The target is a Helicobacter protein containing a dihydroneopterin aldolase/epimerase domain: MEYVIFLEDWILEVVIGILPFEREKRQKIKLEGEFCYFKNQGESFLDYRELREFFKEAFLNEFGLLEEALEYFSKEIPKRFSQIQSYKITITKLEIFEDCKVAMQISHKIC

The starting design is a minibinder of 69 residues: GNPSEPISITALQDMSADALRERARADRARAERYVAIMERNLRYYEYSEEYKRAERAIIRVFKEILAEQ

This is the structural model for those sequences.
């Protein structure tokens, strides 16, 4: 059976960015994700609370570029969540400009 | 709050030395991780002198606790 977990509209306050004013204070970002996984009969469902904890721990790193954060996820998700077969993750900086938001997305399929 | 709960490094700067010690004792592995992150970032990024002083104070407290044993 194939399932998809959605993380939607998750607002986090994190240190992220390479600009000097971004290094000393948290800013609001939005994290959104789609995580496709298989579950065979008798196996447990993927616990979405573990996904939330993974991302909370990841952002303690105080990433610079958005690419750096997304690359970290691509390296760590396969190690932590063997059931996940594909994912799409979007980070949006909500406060970088008065008149636009900046987002970056990674999309990955394991097979 | 809960000394084992992960919080941002910016929030650590608002803590007393005793609260920092309690946190490091409750979760030594995370204290090691915080130190590694802070030391890396101090090398990589520019910070105000006040901010650097605050982070170095945290590092000193955590390293004192990590040296116990």
């Amino acid at each position: 059976m194939e399932y998809v977990i959605f993380l939607e509209d998750w607002i986090l306050e994190v240190v992220i960015g390479i600009l000097p004013f971004e290094r000393e204070k948290r800013q609001k970002i939005k994290l959104e994700g789609e995580f496709c996984y298989f579950k065979n009969q008798g196996e447990s469902f993927l616990d979405y609370r573990e996904l939330r904890e993974f991302f909370k721990e990841a952002f303690l790193n105080e990433f610079g570029l958005l690419e750096e954060a997304l690359e970290y996820f691509s390296k760590e998700i396969p190690k932590r969540f063997s059931q996940i077969q594909s994912y799409k993750i979007t980070i949006t900086k909500l406060e970088i400009f008065e008149d636009c938001k900046v987002a970056m997305q990674i999309s990955h399929k394991i097979c | 709050g809960n000394p084992s709960e992960p919080i941002s490094i910016t929030a650590l700067q608002d803590m007393s030395a005793d609260a920092l010690r309690e946190r490091a004792r409750a979760d030594r592995a995370r204290a090691e991780r915080y130190v590694a992150i802070m030391e890396r970032n101090l090398r990589y990024y520019e910070y105000s002198e006040e901010y650097k002083r605050a982070e170095r104070a945290i590092i000193r407290v955590f390293k004192e606790i990590l040296a116990e044993q």

The target site is rich in acids, including Glu24, Glu53, Glu57 and Glu62. Among them lie basic Arg23, Arg26 and Lys56, polar Asn61 and hydrophobic Leu60. Every binding verdict here, like every structure, comes from prediction rather than measurement. All swaps are in the binder, and each mutant is compared with the template, the best design so far.

## Mutant 1

Binder Pro6 and Arg30 contact target Glu57, Ser8 grazes target Arg26, and Tyr51 rests against target Glu24. Is a mutant with P6E, S8T, R30D and Y51R likely to gain or lose affinity?

Result: Likely to lose it, so the template stays. Thr8 hydrogen-bonds to target Arg26 and Arg51 pairs with target Glu62, but position 30 loses its salt bridge. Adding acids near an acidic helix may outweigh the gains.

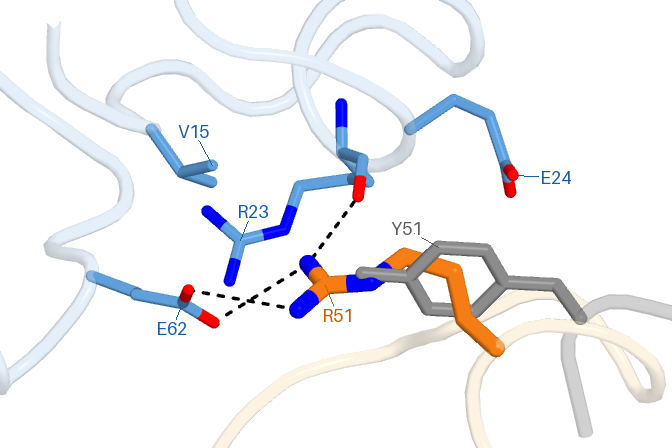
Y51R beside target Arg23, Glu24 and Glu62, with the old side chain gray, the new one orange and target residues blue. Throughout, dashed lines are the polar contacts of just the one model drawn; the text follows the consensus of the predictions, so the two can differ.

## Mutant 2

Binder Ile9 touches target Glu62, Thr10 hydrogen-bonds to target Arg26, and loop residues Tyr45 and Tyr47 lean on target Arg23. Do I9Q, T10W, Y45W and Y47P damage the interface?

Result: Yes, binding likely suffers badly. No reliable pose emerges, so contacts cannot explain the loss.

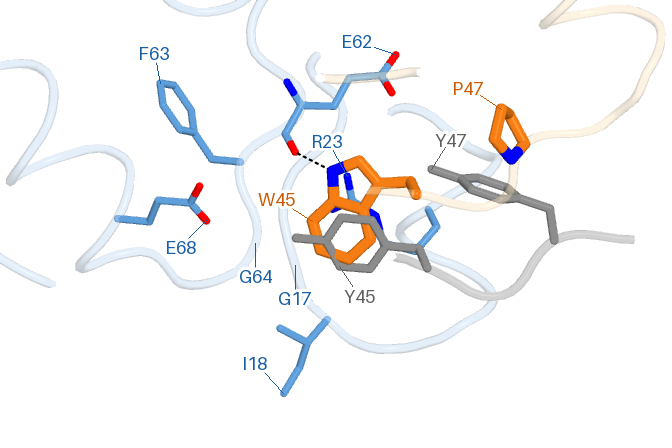
Y45W and Y47P near target Arg23, Glu62 and Phe63.

## Mutant 3

Binder Arg30, Tyr34, Asn41 and Tyr47 meet target Glu57, Leu60, Glu62 and Arg23, respectively. Is the binder worse after R30M, Y34A, N41Y and Y47H?

Result: Yes, it is predicted to bind far worse. Its placement is uncertain, and no single swap can be blamed.

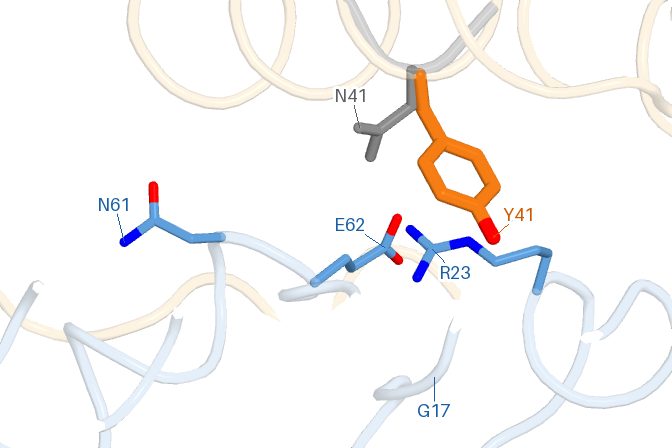
N41Y laid onto the template's pose, near target Arg23, Asn61 and Glu62.

## Mutant 4

Ala11, in the binder's first helix, has no lasting contact, while Arg40, in its third, hydrogen-bonds to the backbone of target Asn61. How is binding affected by A11E and R40K?

Result: Positively, by prediction, and this becomes the template. Glu11 forms a salt bridge with target Arg26, while Lys40 makes no steady contact. The new charge pair plausibly helps, though neither swap is tested alone.

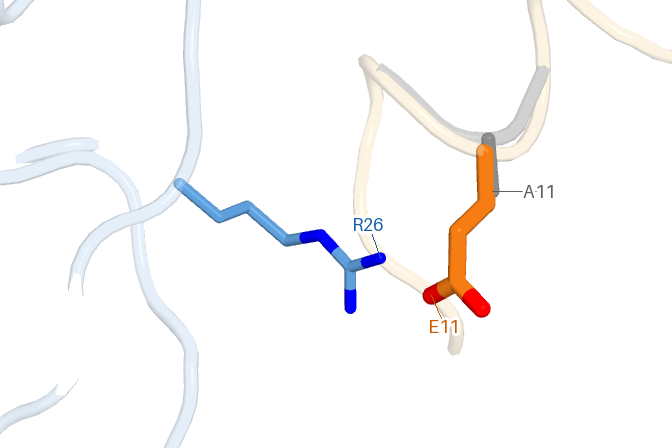
A11E beside target Arg26.

## Mutant 5

Binder Arg33 pairs with target Glu57, while Tyr45, Tyr47 and Tyr51 cover the target's Arg23 and Glu24. Is a mutant with R33A, Y45I, Y47I and Y51F stronger or weaker than the template?

Result: Much weaker, as modelled, with no dependable pose. Stripping polar groups that face a charged surface may be responsible.

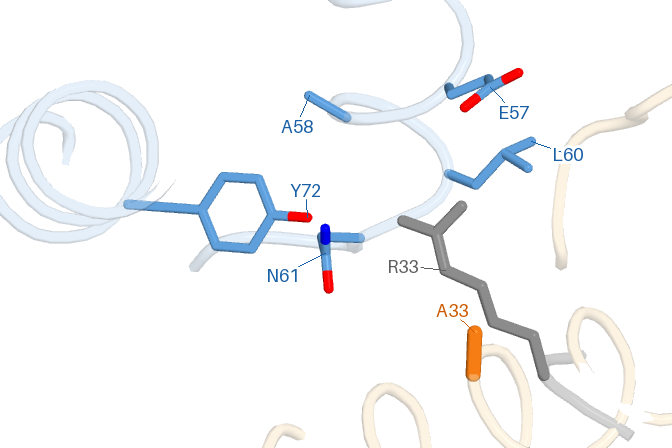
R33A near target Glu57, Asn61 and Tyr72.

## Mutant 6

Tyr34, in the binder's third helix, lies against target Leu60. Is Y34I likely to gain or lose affinity?

Result: Likely to lose a great deal. Ile34 still touches that leucine, but hydrogen bonds to target Glu57 and Glu62 vanish elsewhere. A shorter, branched side chain may seat the helix differently.

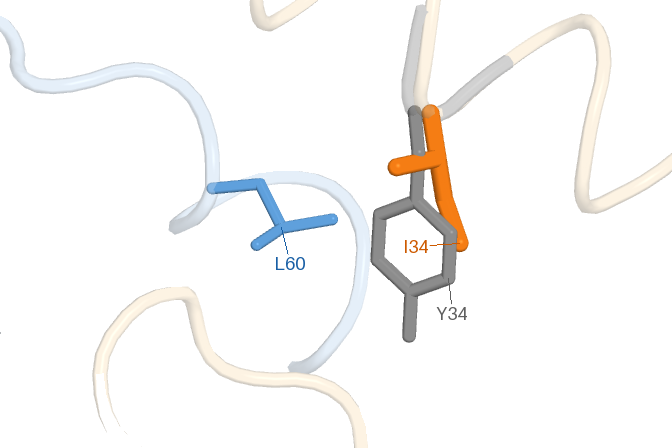
Y34I beside target Leu60, with the old binder laid onto the new pose.

## Mutant 7

Pro6, in the binder's opening loop, only brushes target Glu53, Glu57 and Leu60. Does P6W damage the interface?

Result: No, it likely benefits binding, and the swap is kept. Trp6 packs against those residues and target Lys56, while binder Arg30 switches its salt bridge from target Glu57 to Glu53. The broad ring probably covers the leucine and the carbon stems of its charged neighbours better than proline can.

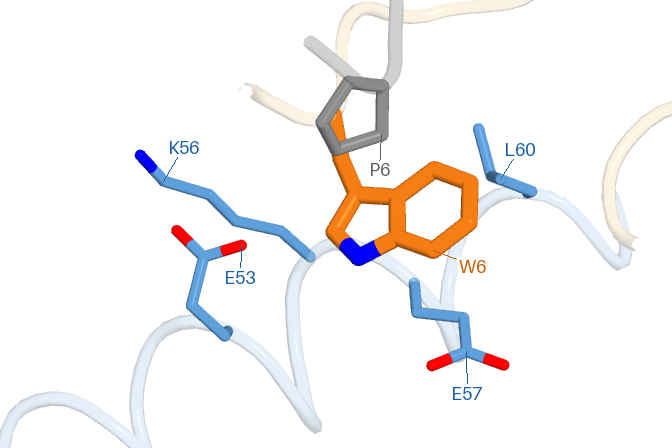
P6W with target Glu53, Lys56, Glu57 and Leu60.

## Mutant 8

Binder Ser4 has no steady partner, Ser8 skims target Arg26, and Tyr51 contacts target Glu24 and Glu62. Binder Glu55 also sits near that like-charged Glu62. Is the binder worse after S4T, S8Q, Y51T and E55K?

Result: No, it is expected to bind better, and all four swaps join the template. Gln8 packs against target Val14 and Arg26, Thr51 hydrogen-bonds to target Glu24, and Lys55 forms a salt bridge with target Glu62. Thr4 stays unengaged. Turning repulsion into attraction is a plausible reason, but its share is not isolated.

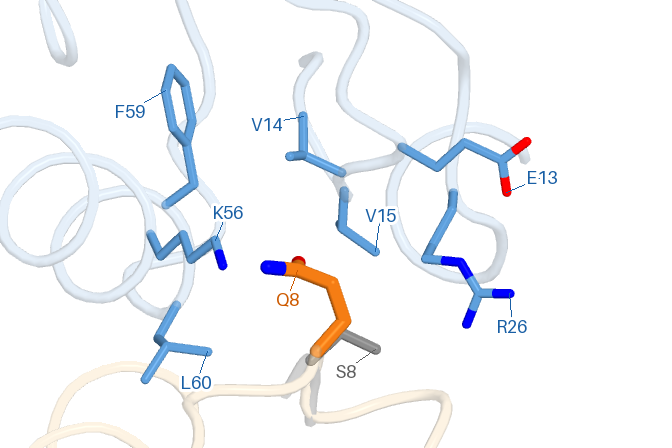
S8Q near target Val14, Arg26 and Leu60.

## Mutant 9

Binder Ile37 rests on target Leu60 and Asn61. Tyr45 touches target Arg23, Glu62 and Phe63 and hydrogen-bonds to target Gly64 and Glu68. How is binding affected by I37T and Y45E?

Result: Very negatively, in the prediction. Thr37 keeps the same neighbours, while Glu45 holds only a salt bridge to target Arg23, which binder Tyr47 releases. Threonine may cover the leucine poorly, and glutamate may divert the arginine.

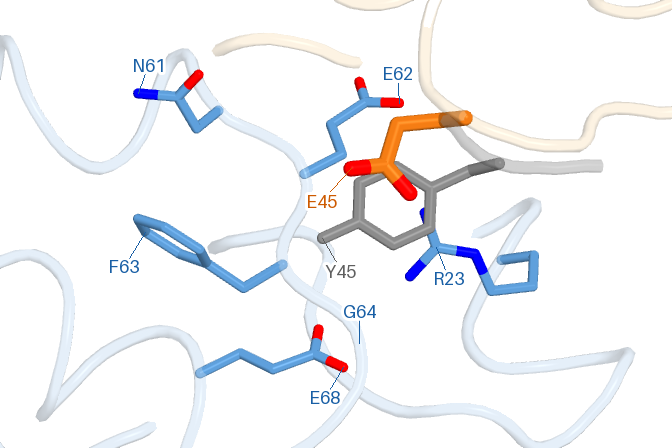
Y45E among target Arg23, Glu62, Phe63 and Glu68.

## Mutant 10

Binder Tyr47 lies against target Arg23 and hydrogen-bonds to it and to target Glu62. Is Y47L stronger or weaker than the template?

Result: Far weaker, as computed. Leu47 keeps the packing but cannot make those hydrogen bonds, suggesting that hydrophobic bulk alone is insufficient here.

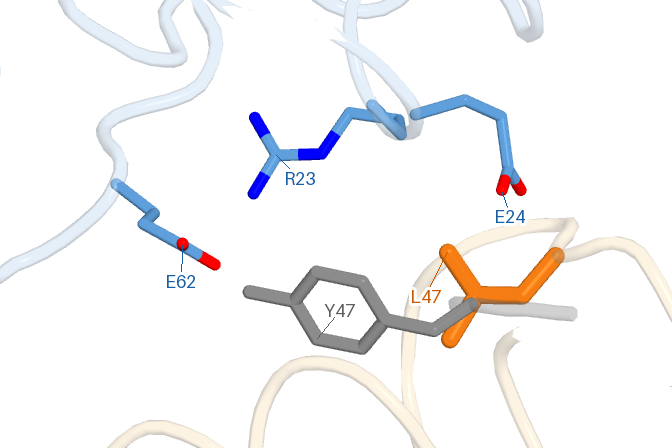
Y47L with target Arg23, Glu24 and Glu62.

## Mutant 11

Ile37, on the binder's third helix, contacts target Leu60 and Asn61. Is I37L likely to gain or lose affinity?

Result: Likely to lose it. Leu37 touches the same residues, so the contacts offer no explanation. Isoleucine's branching may simply fit better.

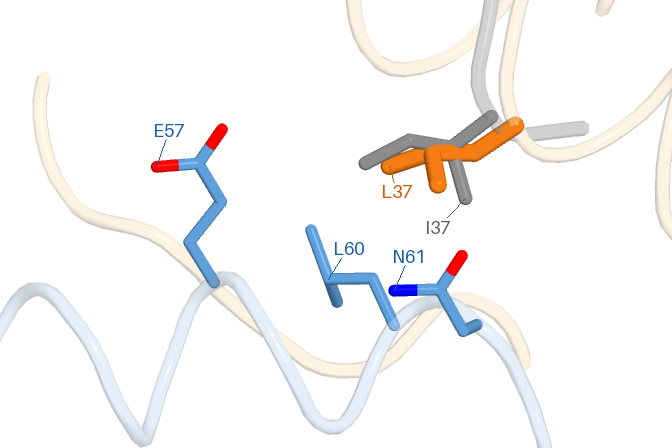
I37L near target Glu57, Leu60 and Asn61.

## Mutant 12

Binder Arg33 pairs with target Glu57, Asn41 hydrogen-bonds to target Leu60's backbone, and Tyr47 holds target Arg23 and Glu62. Binder Tyr44 has no stable contact. Do R33E, N41I, Y44V and Y47L damage the interface?

Result: Yes, binding likely suffers greatly. Glu33 faces a like charge, Ile41 loses the backbone bond, and Leu47 hardly reaches target Arg23. Y47L is costly alone, so the other swaps' effects are uncertain.

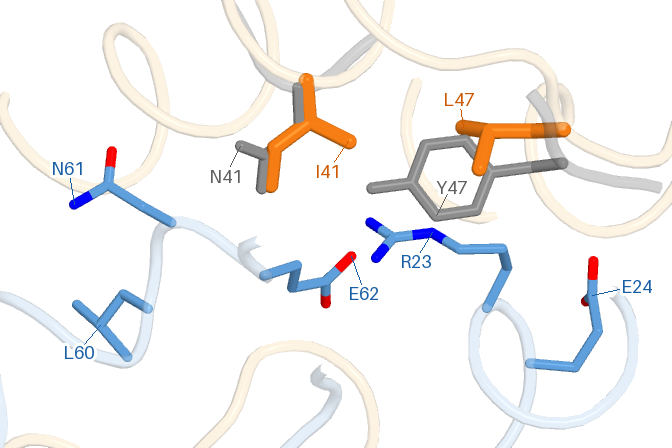
N41I and Y47L near target Arg23, Leu60, Asn61 and Glu62.

## Mutant 13

Binder Trp6 covers target Lys56, Glu57 and Leu60, while Lys55 pairs with target Glu62. Is the binder worse after W6D and K55Y?

Result: Yes, predicted binding is far worse. Asp6 puts negative charge beside target Glu53 and Glu57, and Tyr55 trades the salt bridge for a hydrogen bond. Lost packing and poorer charge matching probably both contribute.

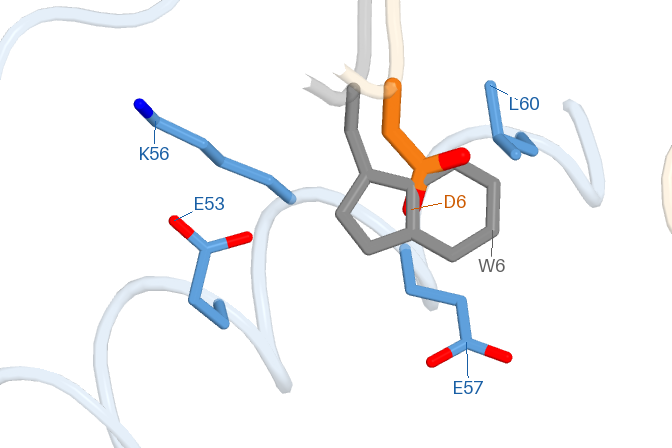
W6D with target Glu53, Lys56, Glu57 and Leu60.

## Mutant 14

Binder Tyr45 spans target Arg23, Glu62, Phe63, Gly64 and Glu68. How is binding affected by Y45Q?

Result: It isn't, really, according to the prediction, and the template keeps tyrosine. Gln45 and the backbone of binder Glu46 hydrogen-bond to target Arg23, while binder Tyr47 lets go of it. These new bonds may offset the losses, so a residue with many contacts can still be replaceable.

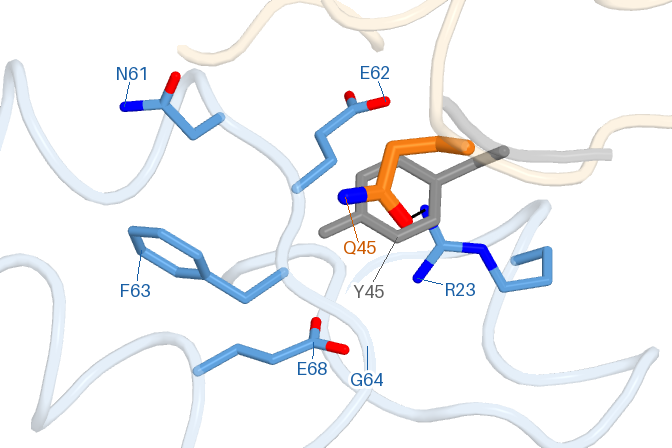
Y45Q among target Arg23, Glu62, Phe63 and Glu68.

## Mutant 15

Binder Ile7 grazes target Leu60, Tyr34 and Ile37 press against it, and Tyr45 hydrogen-bonds to target Gly64 and Glu68. Is a mutant with I7V, Y34V, I37T and Y45F stronger or weaker than the template?

Result: It is expected to be much weaker. Val7 and Val34 scarcely reach the leucine, and Thr37 leaves it, hydrogen-bonding to target Asn61. Phe45 packs against target Ile18, Arg23 and Gly64 without hydrogen bonds. Uncovering the leucine is a plausible cause.

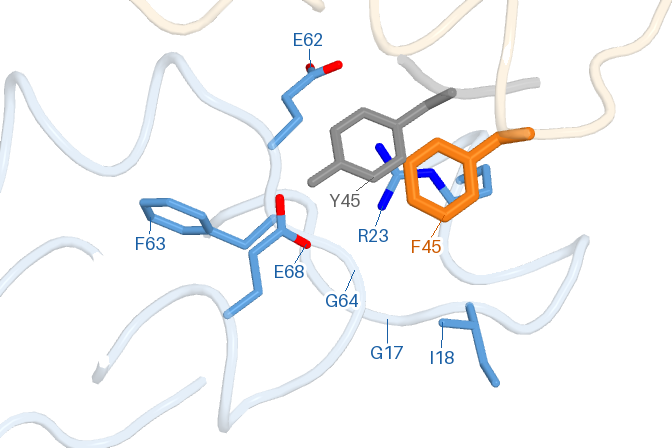
Y45F near target Ile18, Arg23, Gly64 and Glu68.

## Mutant 16

Binder Asn41 touches target Asn61 and hydrogen-bonds to target Leu60's backbone. Is N41R likely to gain or lose affinity?

Result: Likely to lose it sharply. Arginine may be too long for this spot, though there is no trustworthy pose to check.

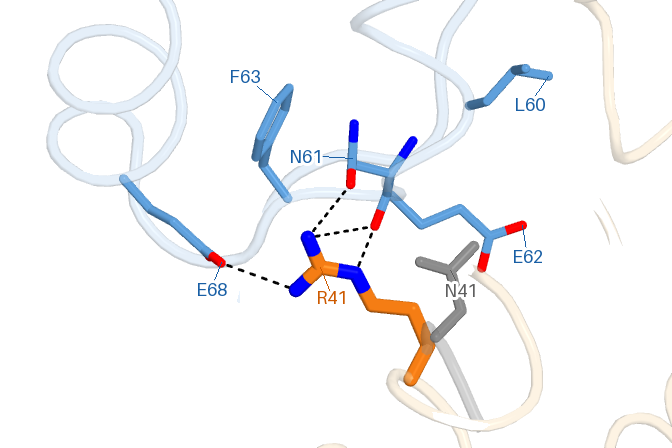
N41R near target Leu60, Asn61 and Glu62.

## What does this target want?

Mutant 8 is the best design overall, with a confidently modelled interface and far better predicted binding than the start. It carries S4T, P6W, S8Q, A11E, R40K, Y51T and E55K.

Its sequence is: GNPTEWIQITELQDMSADALRERARADRARAERYVAIMEKNLRYYEYSEETKRAKRAIIRVFKEILAEQ

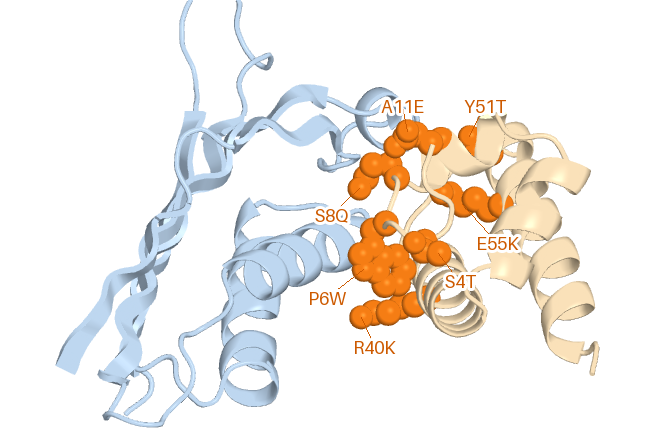
The final complex, with the target pale blue, the binder pale orange and side chains that differ from the start as orange spheres.

The predictions favor surrounding target Leu60 with well-fitted hydrophobic side chains: a broad ring at binder position 6, tyrosine at 34 and isoleucine at 37. They also favor compact, polar Asn41 against the target backbone, and Tyr47 hydrogen-bonding to target Arg23 and Glu62. Binder position 45 accepts glutamine as well as tyrosine.

Around this core, the favored design sets binder Arg30, Arg33 and Lys55 against target Glu53, Glu57 and Glu62. Binder Gln8, Thr10 and Glu11 meet target Arg26, while binder Ser48 and Thr51 hydrogen-bond to target Glu24. None of these outer positions is tested alone.

The predictions argue against acids facing the target's acidic helix, smaller side chains around target Leu60, arginine at binder position 41, and giving up the hydrogen bonds at binder position 47.